The target is the 19 kDa protein of the signal recognition particle from a Thermoprotei archaeon. The site is a largely helical surface with adjoining loops and a short strand, where lysines and arginines mix with glutamates and hydrophobic side chains.

Target sequence: MKGRDYLVIWPVYFDLNRSRSEGRKVAKKYAIPNPSLRDLVEAIKKLGLEHIVEENKYYPKFWWLYKGRVLVKKREPKSKLLKKIGEILRSSYELSGKRK

The binder is an antibody Fv, numbered sequentially along each chain.

Starting sequences: VH: QVQLQQSDAELVKPGASVKISCKASGYDFTDSDMHWVKQKPEQGLEWIGYIDLRYGFTKYNEKFKGKATLTADKSSSTAYMQLNSLTSEDSAVYFCKMGNQLYWGQGTTLTVSS VL: DIVMTQSQKFMSTSLGNRVSVTCKASQNVFGVLAWFQQKPGQSPKTLIYSTDIRNSGVPDRFTGSGSGTDFTLTINNVQSEDLAEYFCQQLFHLPLTFGGGTKLEIK

Here is the predicted structure of the unmutated complex.
């Protein structure tokens, strides 16, 4: 069945400075310090994924720290997608010498 | 359904400029970058650049800086590529290409002839 | 610039066979790679993006695989309509370079 389901992806999922209980959803090797919504959007764009950016949504646990999220059309399991995104974020961070 | 409709083929003289259009439909125009690609007969594909419609910036292949200028009109959901100072080397088919989902326009043939 | 190399410019096969088109990047592209099909006289069509995600409407006999610098487009059960040229493109680092293409013939 061709689904139109979207996966909700938050920048905190990739935050090296957060524990898993605080919202990180990838291993630290796939995380970067202080990931931004723009960092997330750029990684998703590189993957060619259909997505919707919701700039005015707040992460509930840390509403003052994380504004914005991305809805990504589900084409693969969320865990596999998160690893792909994290790998791009990590490689881009390392190439930039700590720039976002 | 996503559709990218490009403007008609152009026959122009050397030194002129041309503006190729790409009208998008079937999605929110700002949800995807718009890329442009050149294909010469019997040759490969060259990436020209893209315009980011969400944040309003452009990126260019260095080879095409000064040759191509990418713009867009959000109200008509239309992206544009202007090519300046045309020479016979600019004769090619030019495609617009959606970054999200990677759909392609039908192509616009440009012929630069004296 | 990242150079994308498709070492086989031409391939020939028979209906029903399995073929693999390869693409090698001059440096790691972190899986940010797409495959396109261009039939004679037509614009390209996207087959695969993000290494292994099939675009909408693409038959499941087309599969993508690879990592790092080595990527493969596999066509199972080749059909007559698969007569085309196949290109890879890396989308990781500007300029977003294409491979030179592989023309598939069906004998």

All structures and binding effects here come from computation, not experiment. Each design mutates the current lead, initially the starting antibody, and is compared with it.

## Design 1

Heavy-chain arginine 54 to tyrosine, with light-chain isoleucine 53 to leucine, is predicted to improve binding. In CDR-H2, Tyr54 keeps the arginine's packing on target Val53, and also packs against and hydrogen-bonds to Glu55. In CDR-L2, leucine rests on target Glu76 as isoleucine did. The new contacts point to the tyrosine, although neither mutation is tested alone. Both carry forward in the new lead.

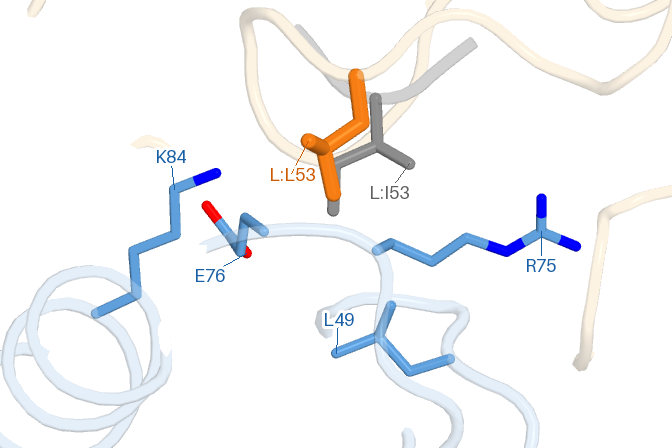
Light-chain isoleucine 53 to leucine, with the old side chain gray, the new one orange, and target Leu49, Arg75, Glu76 and Lys84 blue. Each close-up shows one of several predicted models, with close polar atoms joined by dashes; the discussion ignores those that don't recur across predictions.

## Design 2

Heavy-chain aspartate 33 to tyrosine and asparagine 100 to threonine are together predicted to impair binding severely. In the lead, Asp33 of CDR-H1 forms a salt bridge with target Lys45, and Asn100 of CDR-H3 lies against Leu49 and Glu50. The mutant cannot be placed reliably, so the lost charge is only a plausible cause.

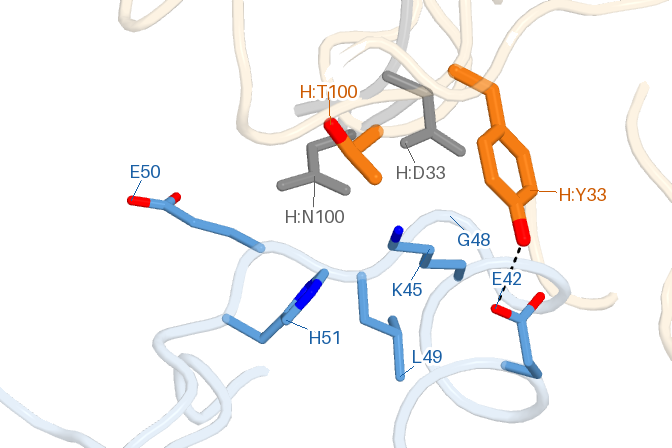
Heavy-chain aspartate 33 to tyrosine and asparagine 100 to threonine, with target Lys45, Leu49 and Glu50.

## Design 3

Changing heavy-chain aspartates 31 and 33 to tyrosine is predicted to impair binding greatly. Asp31 only grazes target His51 and Ile52, whereas Asp33 pairs with Lys45. The binding geometry is again uncertain, and the shared mutation casts suspicion on position 33.

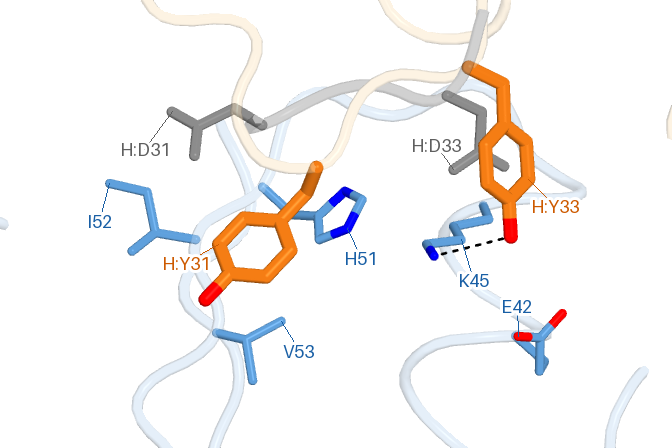
Heavy-chain aspartates 31 and 33 to tyrosine, with target Lys45, His51 and Ile52.

## Design 4

Heavy-chain glutamine 101 to glutamate, with light-chain aspartate 52 to serine, is predicted to impair binding sharply. The lead's Gln101, in CDR-H3, makes a backbone hydrogen bond to target Gly48 and packs on Glu50. Light-chain Asp52 bridges target Lys80 and Lys84, which neutral serine cannot do electrostatically. With no dependable model of this complex, either mutation could be responsible.

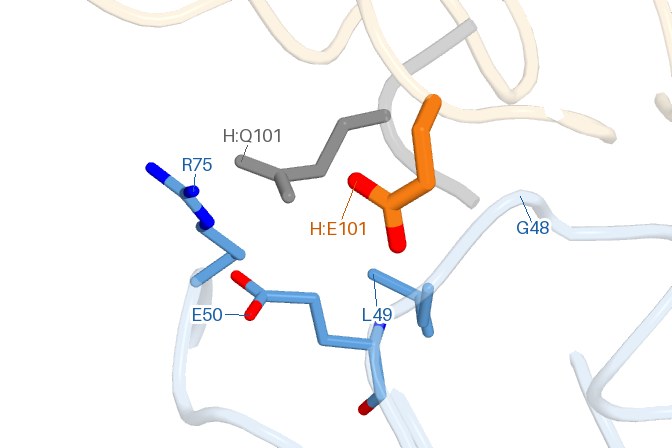
Heavy-chain glutamine 101 to glutamate, overlaid on the earlier pose, with target Gly48, Glu50 and Arg75.

## Design 5

Light-chain tyrosine 49 to arginine and leucine 91 to lysine are predicted to impair binding. Framework Tyr49 packs against target Gly48 and Leu49. Arginine trades this for a hydrogen bond to the Gly48 backbone and a salt bridge with Glu50, but approaches Arg75. In CDR-L3, Leu91 brushes target Lys46, while lysine brushes Lys45, Lys46 and Gly48. Lost packing and charge repulsion may outweigh the new bonds.

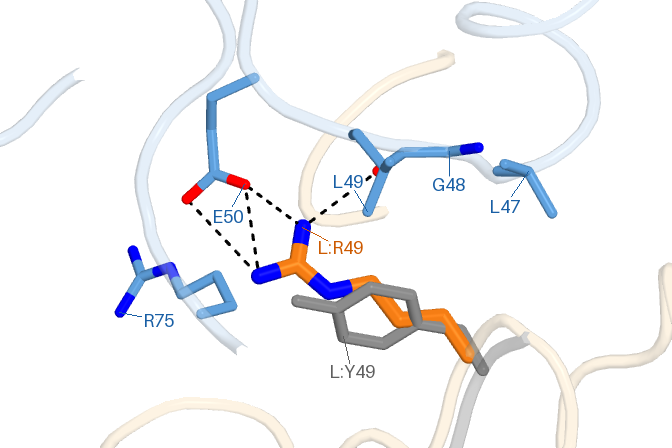
Light-chain tyrosine 49 to arginine, with target Gly48, Leu49, Glu50 and Arg75.

## Design 6

Heavy-chain aspartate 33 to lysine, with light-chain serine 56 to methionine, is predicted to impair binding heavily. Lys33 finds no stable partner, heavy-chain Asp52 also loses its salt bridge to target Lys45, and Tyr54 leaves target Val53. Light-chain position 56 makes no lasting contact in either design, so charge reversal beside Lys45 is the likelier cause.

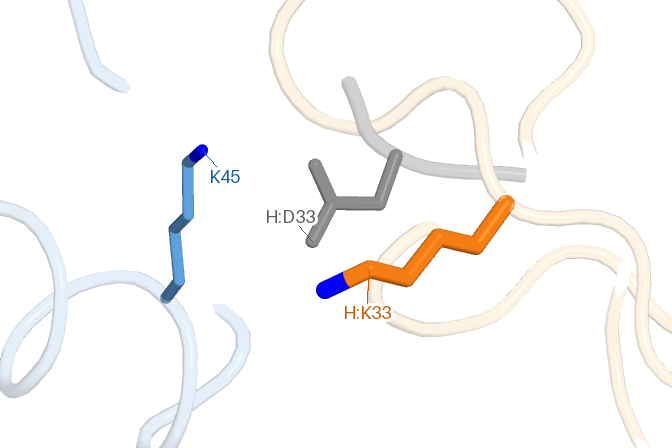
Heavy-chain aspartate 33 to lysine, with target Lys45.

## Design 7

Heavy-chain aspartate 52 to glycine and phenylalanine 57 to tyrosine, both in CDR-H2, are predicted to impair binding severely. The lead's Asp52 pairs with target Lys45 despite nearby Glu42, while Phe57 only skims Arg38, Glu42 and Lys45. The mutant's placement is unreliable, but glycine removes a charge and may loosen the loop.

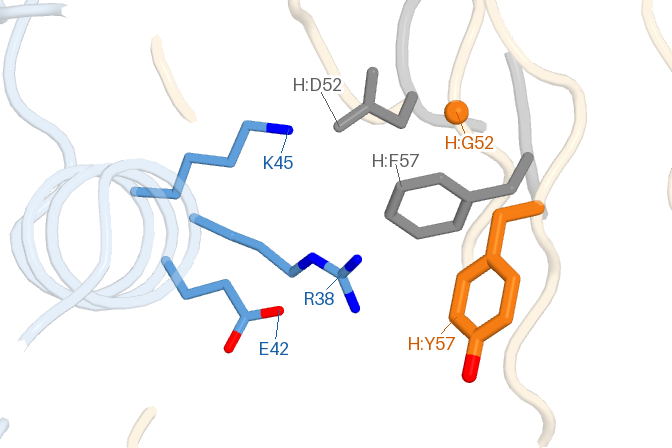
Heavy-chain aspartate 52 to glycine and phenylalanine 57 to tyrosine, with target Arg38, Glu42 and Lys45.

## Design 8

Combining heavy-chain aspartate 31 to tyrosine with glutamine 101 to valine is predicted to impair binding. Tyr31 turns a glancing contact into packing on target Ile52 and Val53 and a backbone hydrogen bond to His51. Val101, however, loses glutamine's contacts with target Gly48 and Glu50, and neighboring Asn100 also leaves Glu50. The CDR-H3 losses apparently outweigh the gain.

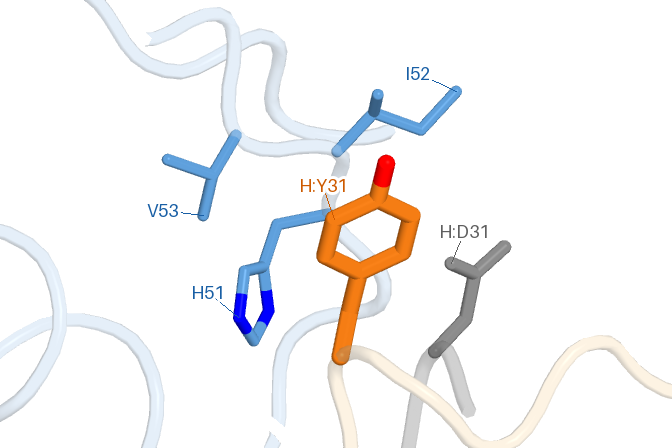
Heavy-chain aspartate 31 to tyrosine, with target His51, Ile52 and Val53.

## Design 9

Heavy-chain asparagine 100 to histidine, with light-chain phenylalanine 92 to glutamine, is predicted to impair binding. Histidine preserves the packing on target Leu49 and Glu50. In CDR-L3, Gln92 keeps the backbone hydrogen bond to target Lys46 but exchanges packing on Ser91 and Leu95 for a hydrogen bond to Ser91. This helix may prefer a hydrophobic partner.

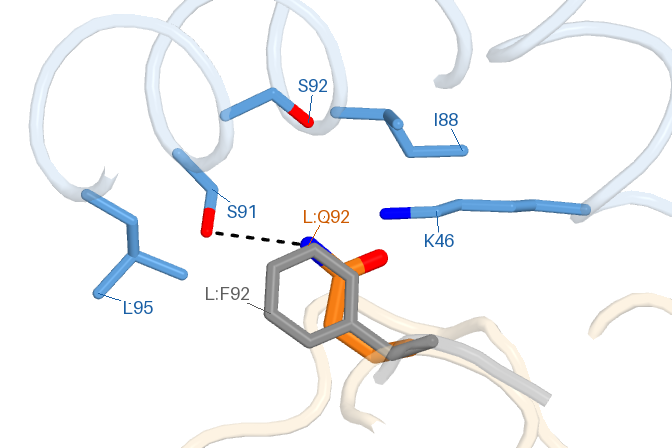
Light-chain phenylalanine 92 to glutamine, with target Lys46, Ser91 and Leu95.

## Design 10

Heavy-chain aspartate 31 to asparagine and asparagine 100 to phenylalanine leave predicted binding essentially unchanged. Asn31 still grazes target His51 and Ile52, and Phe100 still packs on Leu49 and Glu50, although heavy-chain Gln101 slips off Glu50. Both positions seem tolerant, and the lead stays.

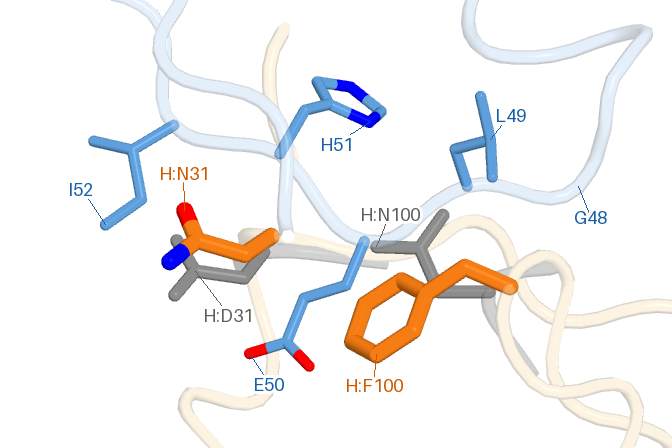
Heavy-chain aspartate 31 to asparagine and asparagine 100 to phenylalanine, with target Leu49, Glu50, His51 and Ile52.

## Design 11

Heavy-chain aspartate 52 to glutamate, with light-chain leucine 53 to alanine, is predicted to impair binding greatly. No trustworthy pose emerges. Glutamate retains the charge but may be too long to fit between target Lys45 and Glu42, while alanine may be too short to replace leucine against Glu76.

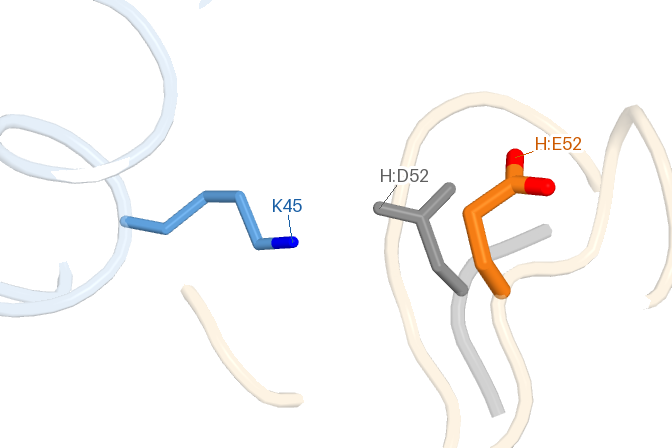
Heavy-chain aspartate 52 to glutamate, overlaid on the earlier pose, with target Lys45.

## Design 12

Light-chain phenylalanine 30 to leucine and leucine 53 to glycine are predicted to impair binding sharply. In the lead, Phe30 of CDR-L1 rests on target Ser91 and Leu53 on Glu76. The mutant's contacts are uncertain, but shrinking position 53 again accompanies a large predicted loss, suggesting that its bulk matters.

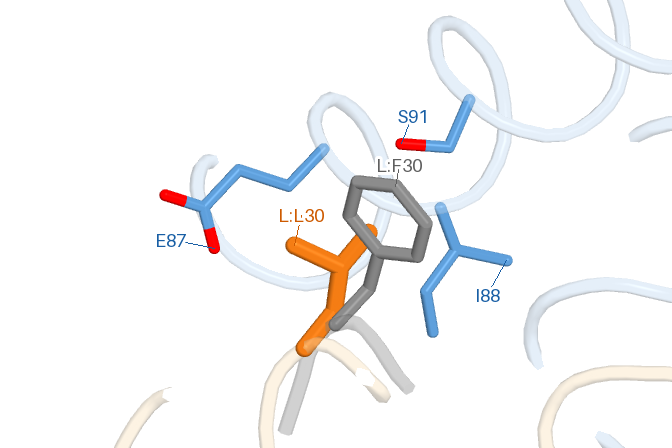
Light-chain phenylalanine 30 to leucine, with target Glu87, Ile88 and Ser91.

## Design 13

Heavy-chain tyrosine 55 to phenylalanine, with light-chain phenylalanine 30 to methionine, is predicted to impair binding. In CDR-H2, Phe55 keeps the packing on target Arg38 and adds Val41. Met30 keeps target Ser91 and adds Glu87. These contacts do not explain the outcome.

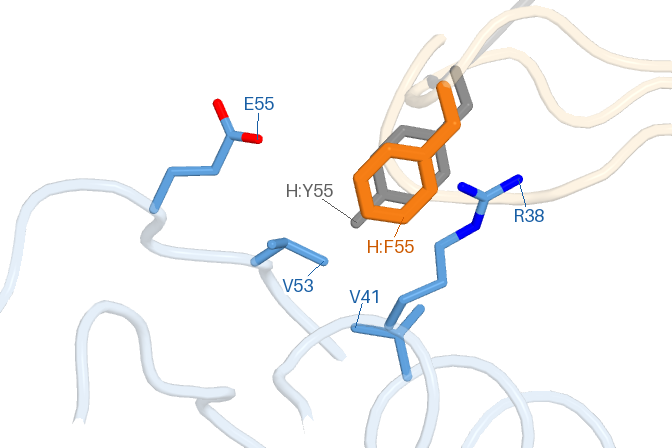
Heavy-chain tyrosine 55 to phenylalanine, with target Arg38 and Val41.

## Design 14

Heavy-chain aspartate 31 to methionine and light-chain phenylalanine 92 to threonine are predicted to impair binding heavily. Met31, like aspartate, barely reaches the target strand. Thr92 retains the backbone bond to target Lys46 but loses Ser91 and Leu95, probably because it is too small. CDR-H3 also loses its hydrogen bond to target Gly48 and its packing on Glu50.

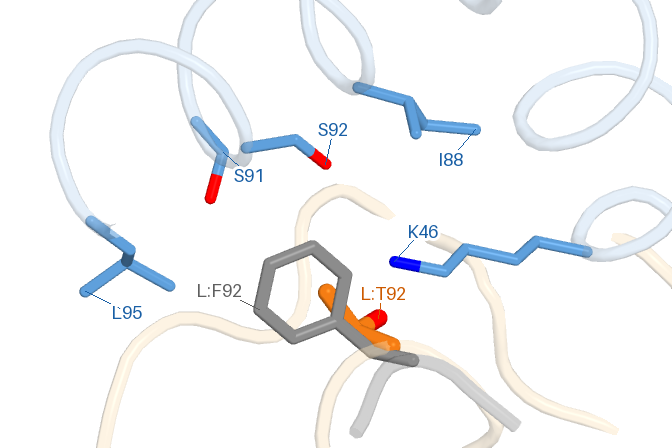
Light-chain phenylalanine 92 to threonine, with target Lys46, Ser91 and Leu95.

## Design 15

Heavy-chain tyrosine 54 to lysine, with light-chain phenylalanine 92 to leucine, is predicted to impair binding severely. Lys54 gives up tyrosine's packing and hydrogen bond, only brushing target Val53 and Glu55. Leu92 packs on target Ile88 instead of Ser91 and Leu95, and heavy-chain Gln101 loses its bond to Gly48. Both rings may supply a fit that these replacements cannot.

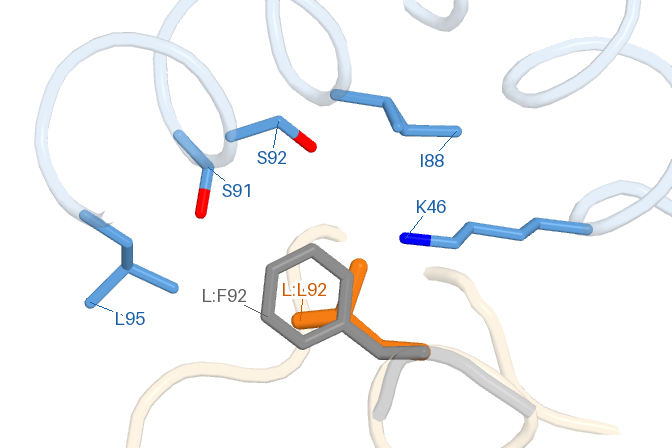
Light-chain phenylalanine 92 to leucine, with target Ile88, Ser91 and Leu95.

## Design 16

Heavy-chain aspartate 28 to asparagine and glutamine 101 to glutamate are predicted to improve binding. Position 28, in CDR-H1, has no steady contact before or after. Glu101 keeps glutamine's contacts and adds a hydrogen bond to the target Glu50 backbone and a salt bridge with Arg75, which plausibly outweigh repulsion from Glu50. Both mutations enter the lead. In hindsight, design 4 probably suffered from losing light-chain Asp52.

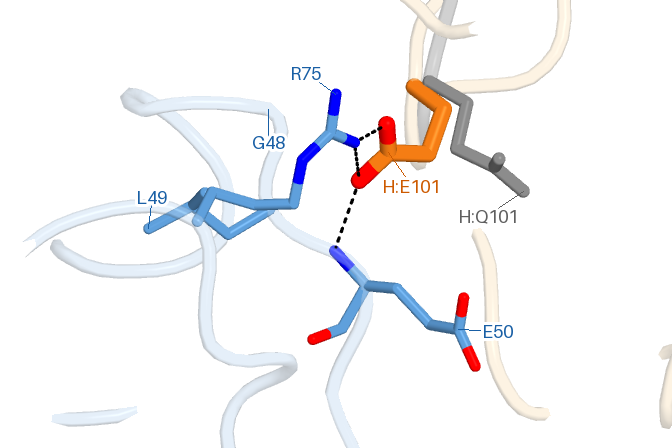
Heavy-chain glutamine 101 to glutamate, with target Gly48, Glu50 and Arg75.

## Design 17

Heavy-chain aspartate 33 to tyrosine, with light-chain glycine 31 to serine, is predicted to impair binding greatly. Tyr33 still packs on target Lys45 and gains a hydrogen bond to Glu42, but the salt bridge disappears. Heavy-chain Tyr54 and Tyr55 also lose packing. Ser31, in CDR-L1, newly touches target Lys84. These gains seem a poor exchange for the aspartate's charge.

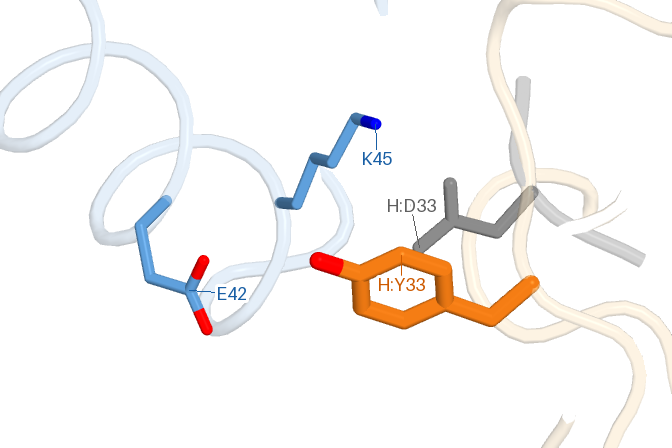
Heavy-chain aspartate 33 to tyrosine, with target Glu42 and Lys45.

## What the predictions favor

Design 16 is the best overall, with a confidently modelled interface and predicted binding much improved over the start. It carries heavy-chain Asn28, Tyr54 and Glu101 and light-chain Leu53.

Final sequences: VH: QVQLQQSDAELVKPGASVKISCKASGYNFTDSDMHWVKQKPEQGLEWIGYIDLYYGFTKYNEKFKGKATLTADKSSSTAYMQLNSLTSEDSAVYFCKMGNELYWGQGTTLTVSS VL: DIVMTQSQKFMSTSLGNRVSVTCKASQNVFGVLAWFQQKPGQSPKTLIYSTDLRNSGVPDRFTGSGSGTDFTLTINNVQSEDLAEYFCQQLFHLPLTFGGGTKLEIK

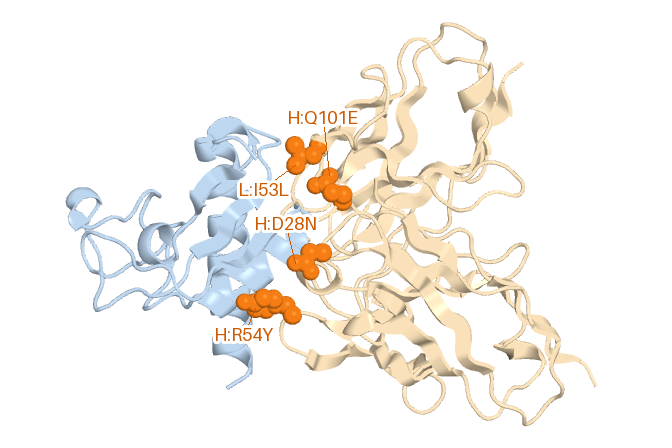
The final complex, with the target pale blue, the antibody pale orange and the mutated side chains as orange spheres.

Because mutations come in pairs, individual preferences remain inferences. The predictions favor acids facing the target's basic residues: heavy-chain Asp33 and Asp52 at Lys45, heavy-chain Glu101 at Arg75, and light-chain Asp52 at Lys80 and Lys84.

Around these, they favor aromatic rings: heavy-chain Tyr54 on target Val53 and Glu55, light-chain Tyr49 on Gly48 and Leu49, and light-chain Phe92 on Ser91 and Leu95. Light-chain position 53 suits a branched hydrophobic side chain against Arg75 and Glu76, while heavy-chain positions 31 and 100 appear more permissive.

The changes to avoid are removing those acids, adding positive charge near target Lys45 or Arg75, shrinking the packing side chains, and disturbing the backbone hydrogen bond between CDR-H3 and target Gly48.